# Mutating a minibinder against bacterial YjbR

The target is the bacterial protein YjbR, and the binder is a 63-residue minibinder with two helices joined by a short loop.

Target sequence: MVTHEDVRTLALALPDTREDGPLVFSVRNGDKYKGIAWPWRERVHPRKPRVVNHDVLAVRVADLDAKELLLLSDPDTFFTEPHYDGYPAVLVRLGRVTRTALRGLLQQACAAQAPKSARGRSTRATTAAPAARRKAATRSPRT

Starting binder: MSKEEIEDIIEYIIDKLWDMAMARIAERDSTWEEMTEAMDELNEITEELFSEEFLEELEEALQ

Predicted structure:
């Protein structure tokens, strides 16, 4: 069973990642941070706002083919819902996924969202990171 | 049109808005802030469109 602290440990161990809010993780891509994992907002009641399900993590995947392979491989652990069907992320049950599998998923999410030079291709593009300059946190009390 | 039918239509529209938001986020390769802001906005819209005040306003307009 993967705990929330396990998620934080695994995500923040990856290069150039940060936590932008409770269980919201991103990786640097140039001057921006791209989402790799975030809490799932579940539709509990059709006529009310969606609410966070703390037992499920949304994780970015490379593409819809990679998503489909995960869904077929372990449907008790990996699922989707209509609003995610065309989006390259998979919903992961933290009570089912192993730490090793989640580590691999987070590594692949970073690869999908990081700059092209970080994909391990021998291109001549050098993405020198600008001096770290953080804006004030822009988060609202609601996430 | 009945109140229930109106609410079903609103629910359908909100579902379509969620689908459109997710597609746009994917197409634009949006940041986490942009994605989160869009999702928060859709939650606010959901609350507004199912408010009793808005439903009464809409029923009155459809009479």
């Amino acid at each position: 069973m993967v705990t929330h602290e396990d998620v934080r440990t695994l995500a923040l161990a990856l290069p150039d990642t940060r936590e932008d809010g409770p269980l919201v993780f991103s990786v640097r891509n140039g001057d921006k941070y791209k989402g790799i994992a975030w809490p799932w907002r579940e539709r509990v009641h059709p006529r009310k706002p969606r609410v966070v399900n703390h037992d499920v993590l949304a994780v970015r995947v490379a593409d819809l083919d990679a998503k489909e392979l995960l869904l077929l491989s372990d449907p008790d652990t990996f699922f989707t819902e209509p609003h995610y069907d065309g989006y390259p992320a998979v919903l992961v049950r933290l009570g089912r996924v192993t730490r090793t599998a989640l580590r691999g998923l987070l590594q692949q999410a970073c690869a999908a969202q990081a700059p092209k030079s970080a994909r391990g291709r021998s291109t001549r593009a050098t993405t020198a990171a600008p001096a770290a300059r953080r804006k004030a946190a822009t988060r609202s009390p609601r996430t | 049109m009945s109140k229930e039918e109106i609410e079903d239509i609103i629910e359908y529209i909100i579902d379509k808005l969620w689908d459109m938001a997710m597609a746009r986020i994917a197409e634009r390769d949006s940041t986490w802030e942009e994605m989160t802001e869009a999702m928060d906005e859709l939650n606010e819209i959901t609350e507004e469109l199912f408010s009793e005040e808005f439903l009464e306003e809409l029923e009155e307009a459809l009479q």

The binder's first helix runs past the target's Arg43, Pro46 and Arg47, then along His83, Tyr84 and Tyr87. Its loop lies by the target's Lys34. The second helix begins at the target's Asp20 and Val24 and returns past Trp38, Arg41 and the stretch from Arg47 to Arg50.

All structures and binding outcomes here are computed predictions, with nothing measured. Each mutant is built on the current lead and compared with it, beginning with the starting design.

1. Would S30L, W32Y and D40S together strengthen the binder's modelled grip? Its Ser30 has no steady partner, Trp32 lies against the target's Asp20 and Val24 and hydrogen-bonds to Asp20, and Asp40 forms a salt bridge with the target's Arg41. No, the predicted grip is far weaker. The mutant cannot be placed reliably on the target. Losing the salt bridge is one possible cause, but this mutant cannot separate the mutations' effects.

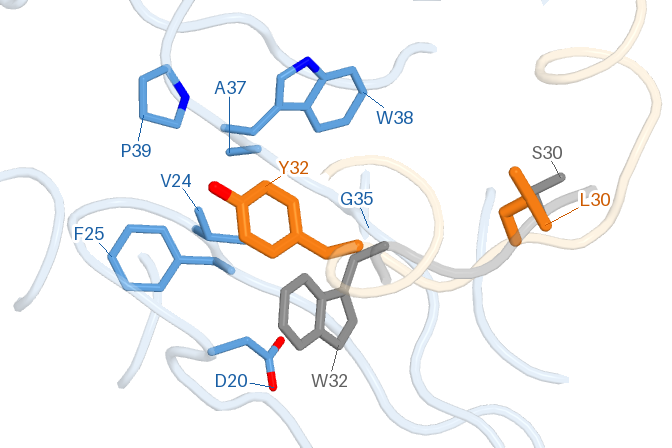
W32Y and S30L overlaid on the earlier pose near the target's Asp20, Val24 and Trp38, with old side chains gray, new ones orange and target residues blue. Each close-up shows one of several predicted models, with close polar atoms joined by dashes; the text follows the consensus of the predictions, so the two can differ.

2. Might E7D be expected to bind more poorly? Glu7, in the first helix, rests against the target's Arg47 and forms a salt bridge with it. Yes, much poorer binding is expected, and the binder's position becomes uncertain. Aspartate keeps the charge but is shorter and less suited to helices, so reach or helix stability may be what matters.

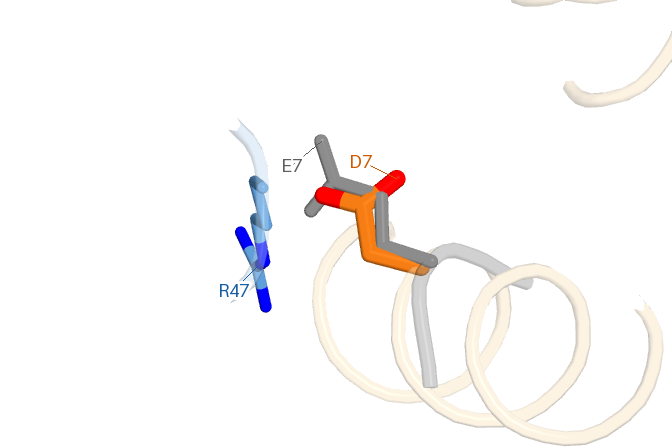
E7D overlaid on the earlier pose beside the target's Arg47.

3. Were the binder to carry D15G, how would it fare? Asp15, midway along the first helix, pairs with the target's Arg43 and touches His83. The mutant is predicted to bind worse than the current lead. No dependable pose emerges. Glycine removes the charged side chain and makes a helix more flexible, and either could contribute.

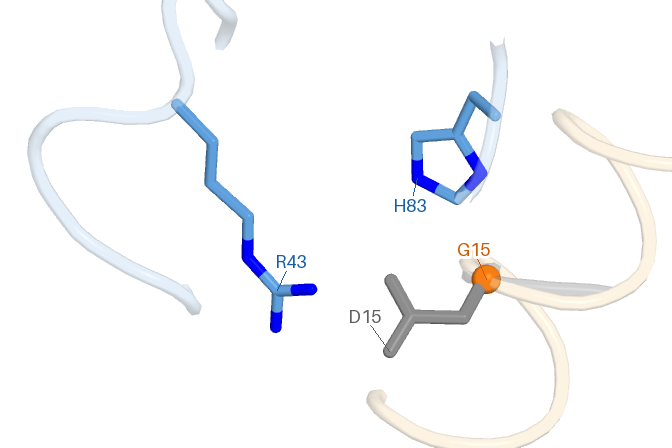
D15G overlaid on the earlier pose, with the target's Arg43 and His83.

4. Would D40V tighten predicted binding? Asp40 is the second helix's salt-bridge partner for the target's Arg41. No, binding is predicted to weaken greatly, with no clear placement for the mutant. Valine cannot pair with arginine, which suggests that the acid here is important.

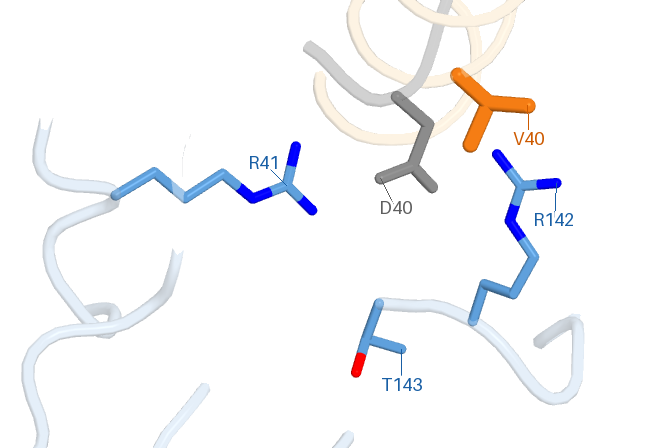
D40V overlaid on the earlier pose near the target's Arg41, Arg142 and Thr143.

5. Might E33Q be expected to make a poorer binder? Glu33, near the start of the second helix, only grazes the target's Arg18. No, predicted binding is similar, and the current lead stays. Gln33 has no lasting contact with the target, so this position seems peripheral enough to give up its charge at little cost.

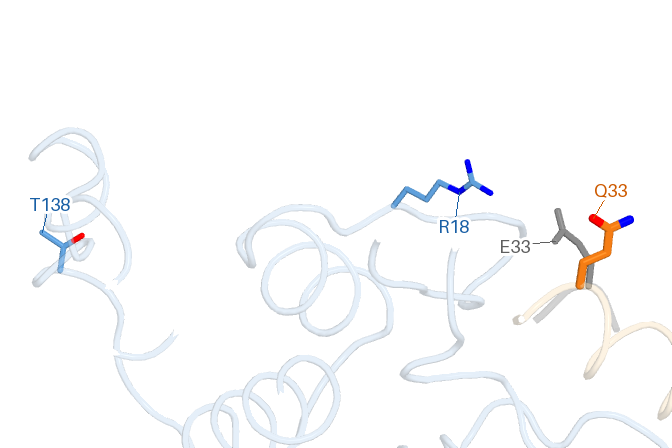
E33Q with the target's Arg18 and Thr138.

6. How would a binder carrying M22S fare? Met22, in the first helix, nestles against the target's His83, Tyr84 and Tyr87. The mutant is expected to bind far worse than the current lead. The modelled complex is too uncertain to read contacts from, but a small polar serine probably leaves bare the aromatic surface that methionine covers.

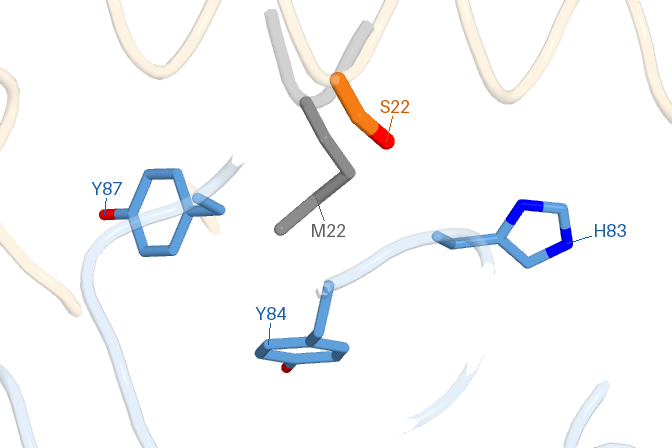
M22S overlaid on the earlier pose, facing the target's His83, Tyr84 and Tyr87.

7. Would M35R improve the modelled hold on the target? The binder's Met35 leans from the second helix onto the target's Trp38. No, the computed hold is far weaker, and the binder finds no convincing position. Arginine can stack on tryptophan, but here it may be forcing a charge into a nonpolar contact, on a face already rich in positive residues.

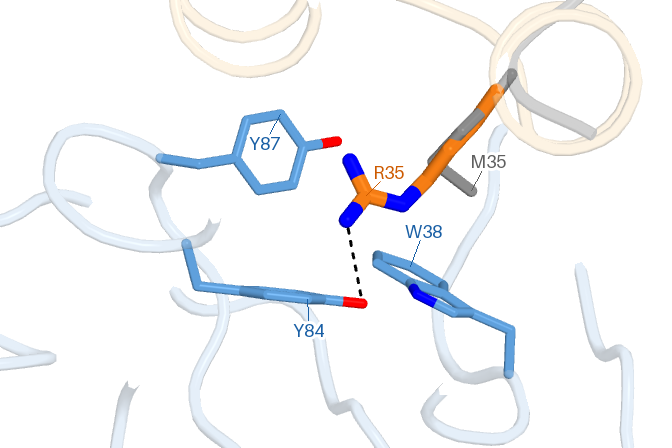
M35R with the target's Trp38, Tyr84 and Tyr87.

8. Might E11M, D29N and E47Q together be expected to bind more poorly? The binder's Glu11 touches the target's Pro46, its loop residue Asp29 pairs with the target's Lys34, and its Glu47 just brushes the target's Pro49. Yes, poorer binding is expected, without a trustworthy pose. Each mutation removes a negative charge, which could reduce attraction to this basic surface, though none can be singled out.

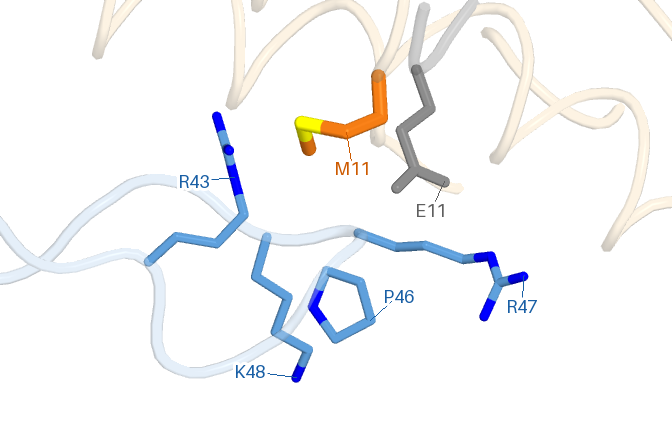
E11M near the target's Arg43, Pro46, Arg47 and Lys48.

9. Were the binder to carry W18Y, how would it compare? Its Trp18, in the first helix, lies against the target's Arg50 and His83. The mutant is predicted to bind worse than the current lead, and how it sits is unresolved. Tyrosine is still aromatic, but its smaller ring may not span these neighbours as well as tryptophan does.

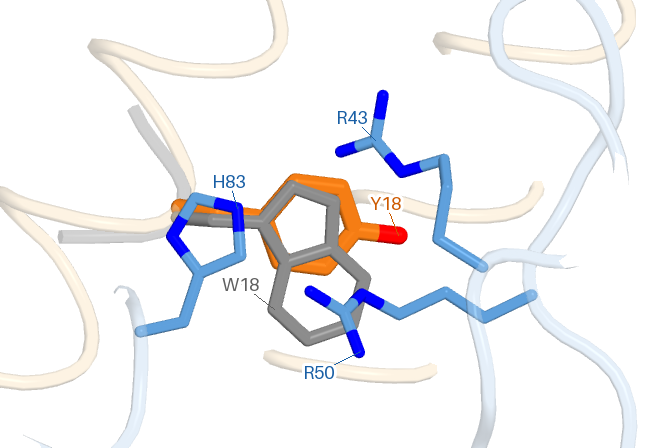
W18Y with the target's Arg43, Arg50 and His83.

10. Would T46S strengthen computed binding? The binder's Thr46 sits in the second helix against the target's Lys48. No, the prediction is weaker binding, with an uncertain pose. Serine keeps the hydroxyl and drops a methyl group, hinting that this small piece of nonpolar surface is useful.

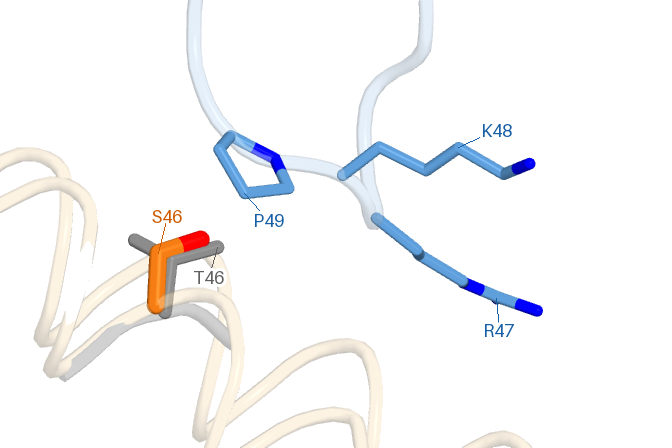
T46S beside the target's Arg47, Lys48 and Pro49.

11. Might T36I be expected to bind more poorly? Thr36, in the binder's second helix, makes only glancing contact with the target's Arg41. Yes, poorer binding is expected. The mutant has no reliable placement, and so faint an original contact does not explain the loss.

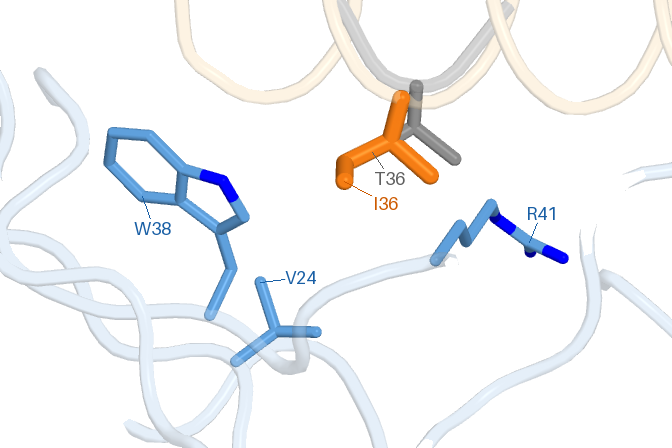
T36I with the target's Val24, Trp38 and Arg41.

12. How would the binder fare with E7K? This reverses the charge of Glu7, which lies along the target's Arg47 and forms a salt bridge with it. The mutant is predicted to bind better, and it becomes the current lead. Lys7 still rests on Arg47 despite their like charges, while the binder's Glu4 picks up a salt bridge to that arginine. Elsewhere, the binder's Asp19 loses its hydrogen bond to the target's His83. Taken with E7D, this suggests that position 7 benefits from a long, helix-friendly side chain, and that nearby acids can supply the charge pairing.

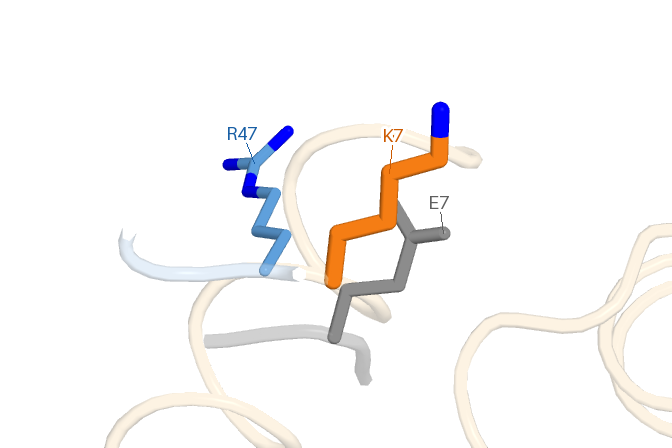
E7K beside the target's Arg47.

13. Would adding D19S strengthen the modelled grip? In the current lead, Asp19 of the first helix touches the target's His83 without a hydrogen bond. Yes, predicted binding is far stronger, and D19S joins E7K in the current lead. Ser19 keeps the contact with His83, while the binder's Glu33 now sits near the like-charged Asp20 of the target. These contacts do not explain so large a gain. Perhaps a small neutral group is easier to accommodate against the histidine than an unpaired acid.

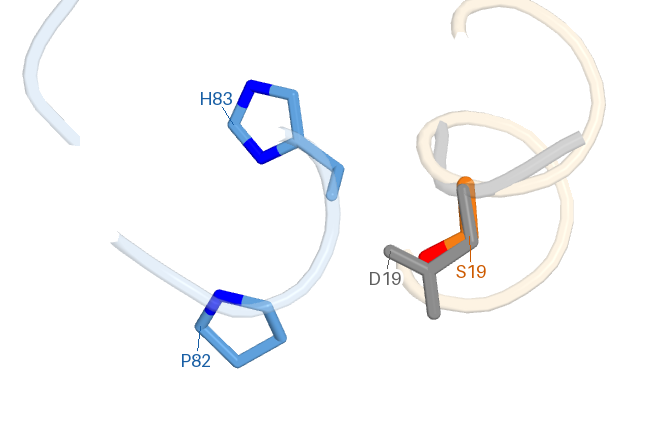
D19S near the target's Pro82 and His83, with the old binder overlaid on the new pose.

14. Might D29P be expected to bind more poorly? Asp29, in the binder's loop, touches the target's Lys34 and forms a salt bridge with it. Yes, much poorer binding is expected. Pro29 still touches Lys34, but the salt bridge is gone, and the binder's Glu33 no longer sits close to the target's Asp20. The lost charge pair and proline's constraint on the loop are both plausible causes.

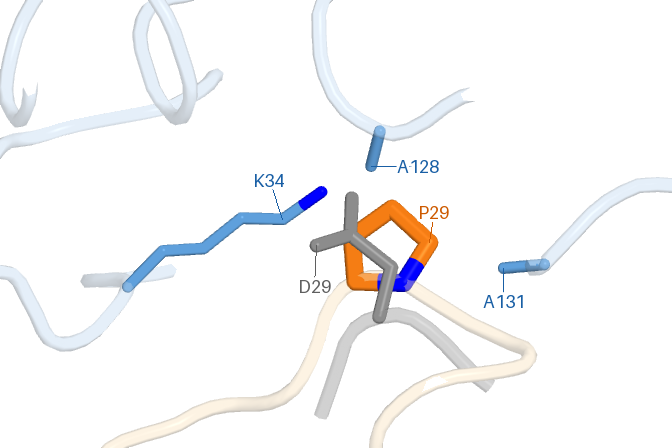
D29P near the target's Lys34, Ala128 and Ala131, with the old binder overlaid on the new pose.

15. Were the binder to carry W32Y alone, how would it fare? Its Trp32 opens the second helix, touching the target's Val24 and Asp20 and hydrogen-bonding to the latter. Predicted binding is on par with the current lead, which is kept. Tyr32 gives up Asp20, retains Val24 and reaches the target's Trp38, so the hydrogen bond seems replaceable. This also points toward the other mutations in mutant 1, although the background differs.

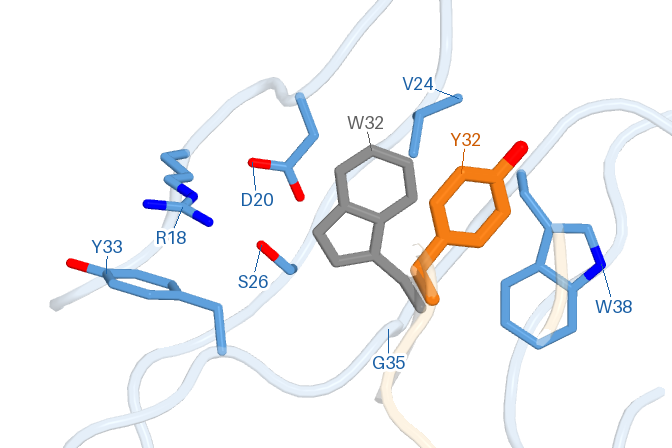
W32Y among the target's Asp20, Val24, Ser26 and Trp38.

16. Would D40Y tighten the predicted interface? The binder's Asp40 still forms its salt bridge with the target's Arg41. No, modelled binding is far weaker. Tyr40 finds no steady partner, and the binder's Met39 also loses touch with Arg41. As with valine, removing the acid is costly, perhaps because it holds the arginine against the second helix.

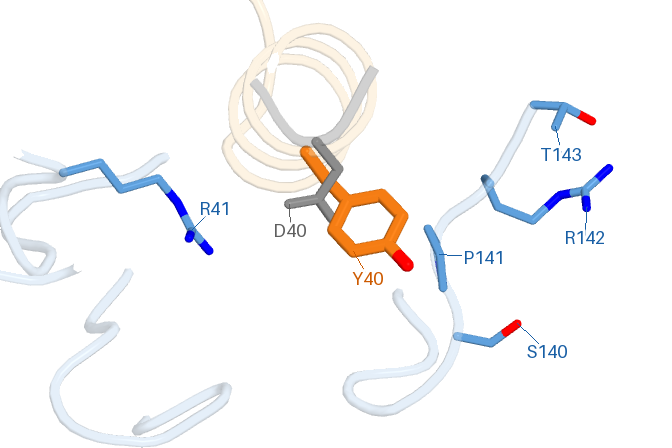
D40Y near the target's Arg41 and Ser140 through Thr143.

17. Might S2T, A26D and W32I together be expected to bind more poorly? The binder's Ser2 has no steady contact, Ala26 touches the target's Tyr87, and Trp32 meets the target's Asp20 and Val24, hydrogen-bonding to Asp20. No, binding is predicted to be far better, and all three mutations enter the current lead. Thr2 stays uninvolved and Asp26 keeps the Tyr87 contact. Ile32 fits against the target's Val24, Ser26, Tyr33 and Gly35, and its backbone hydrogen-bonds to the backbone of Tyr33. A more compact side chain may let the helix approach the target's strands closely, but the gain belongs to the combination.

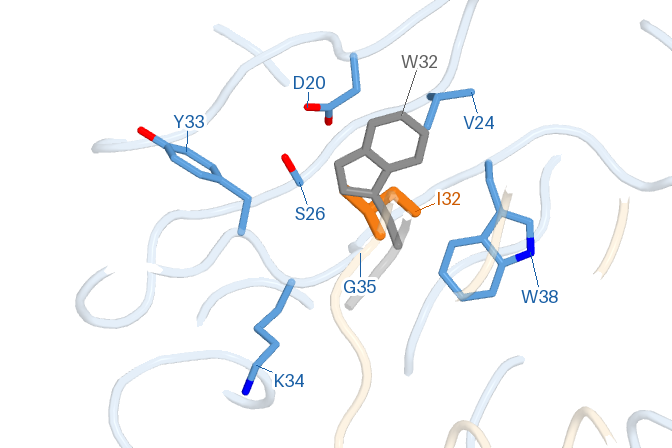
W32I among the target's Val24, Ser26, Tyr33 and Gly35.

18. How would a binder carrying M22R compare? Its Met22 lies in the aromatic patch formed by the target's His83, Tyr84 and Tyr87. The mutant is expected to bind far worse than the current lead, and no credible pose is found. Arginine has the length that serine lacks, yet both do badly, suggesting that this patch prefers a nonpolar side chain.

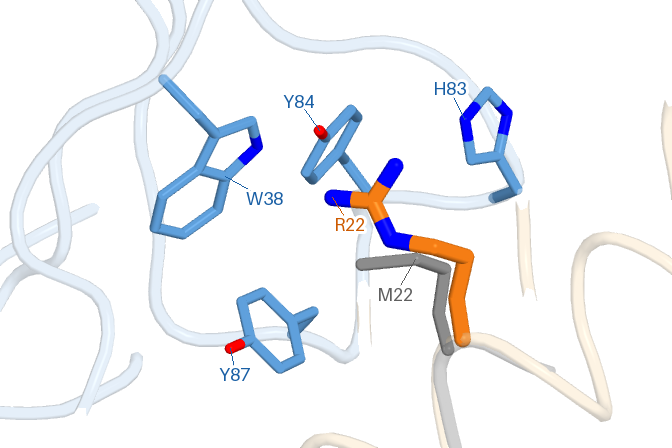
M22R overlaid on the earlier pose, with the target's Trp38, His83, Tyr84 and Tyr87.

The best design overall is mutant 17, carrying S2T, E7K, D19S, A26D and W32I. It is predicted to bind far better than the starting design, through a confidently modelled interface.

Final binder: MTKEEIKDIIEYIIDKLWSMAMARIDERDSTIEEMTEAMDELNEITEELFSEEFLEELEEALQ

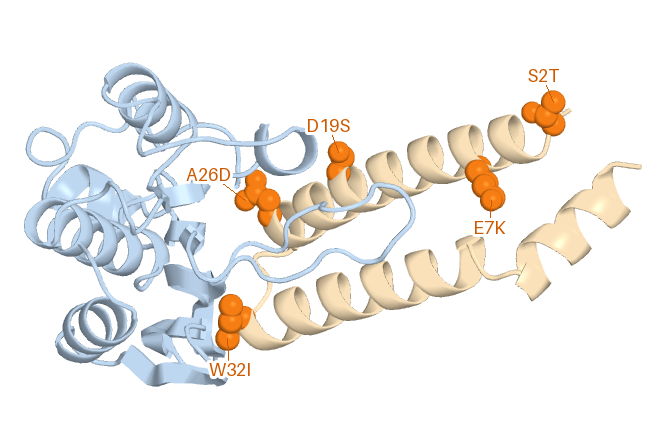
The final complex, with the target pale blue, the binder pale orange and side chains that differ from the start as orange spheres.

So what does YjbR want from a binder? The predictions favor a nonpolar core: Met22 against the target's His83, Tyr84 and Tyr87, Met35 against Trp38 and Tyr87, and the broad ring of Trp18 against Arg50 and His83. Further along, the binder's Thr46 is preferred to serine beside the target's Lys48 and Pro49.

Around this core, they favor acids facing the target's basic residues: Asp40 for Arg41, Asp15 for Arg43 and Asp29 for Lys34. In the final model, the binder's Glu4, Asp8 and Glu11 pair with the target's Arg47, and position 7 does best with a long lysine alongside them. Serine is favored over aspartate at binder position 19. Position 32 accepts tryptophan or tyrosine, and isoleucine fits the target's strands as part of the best combination.

The predictions argue against polar or charged replacements for the binder's Met22 and Met35, removing the acid at 40, shortening the side chains at 7, 18 or 46, and placing glycine at 15, proline at 29 or isoleucine at 36.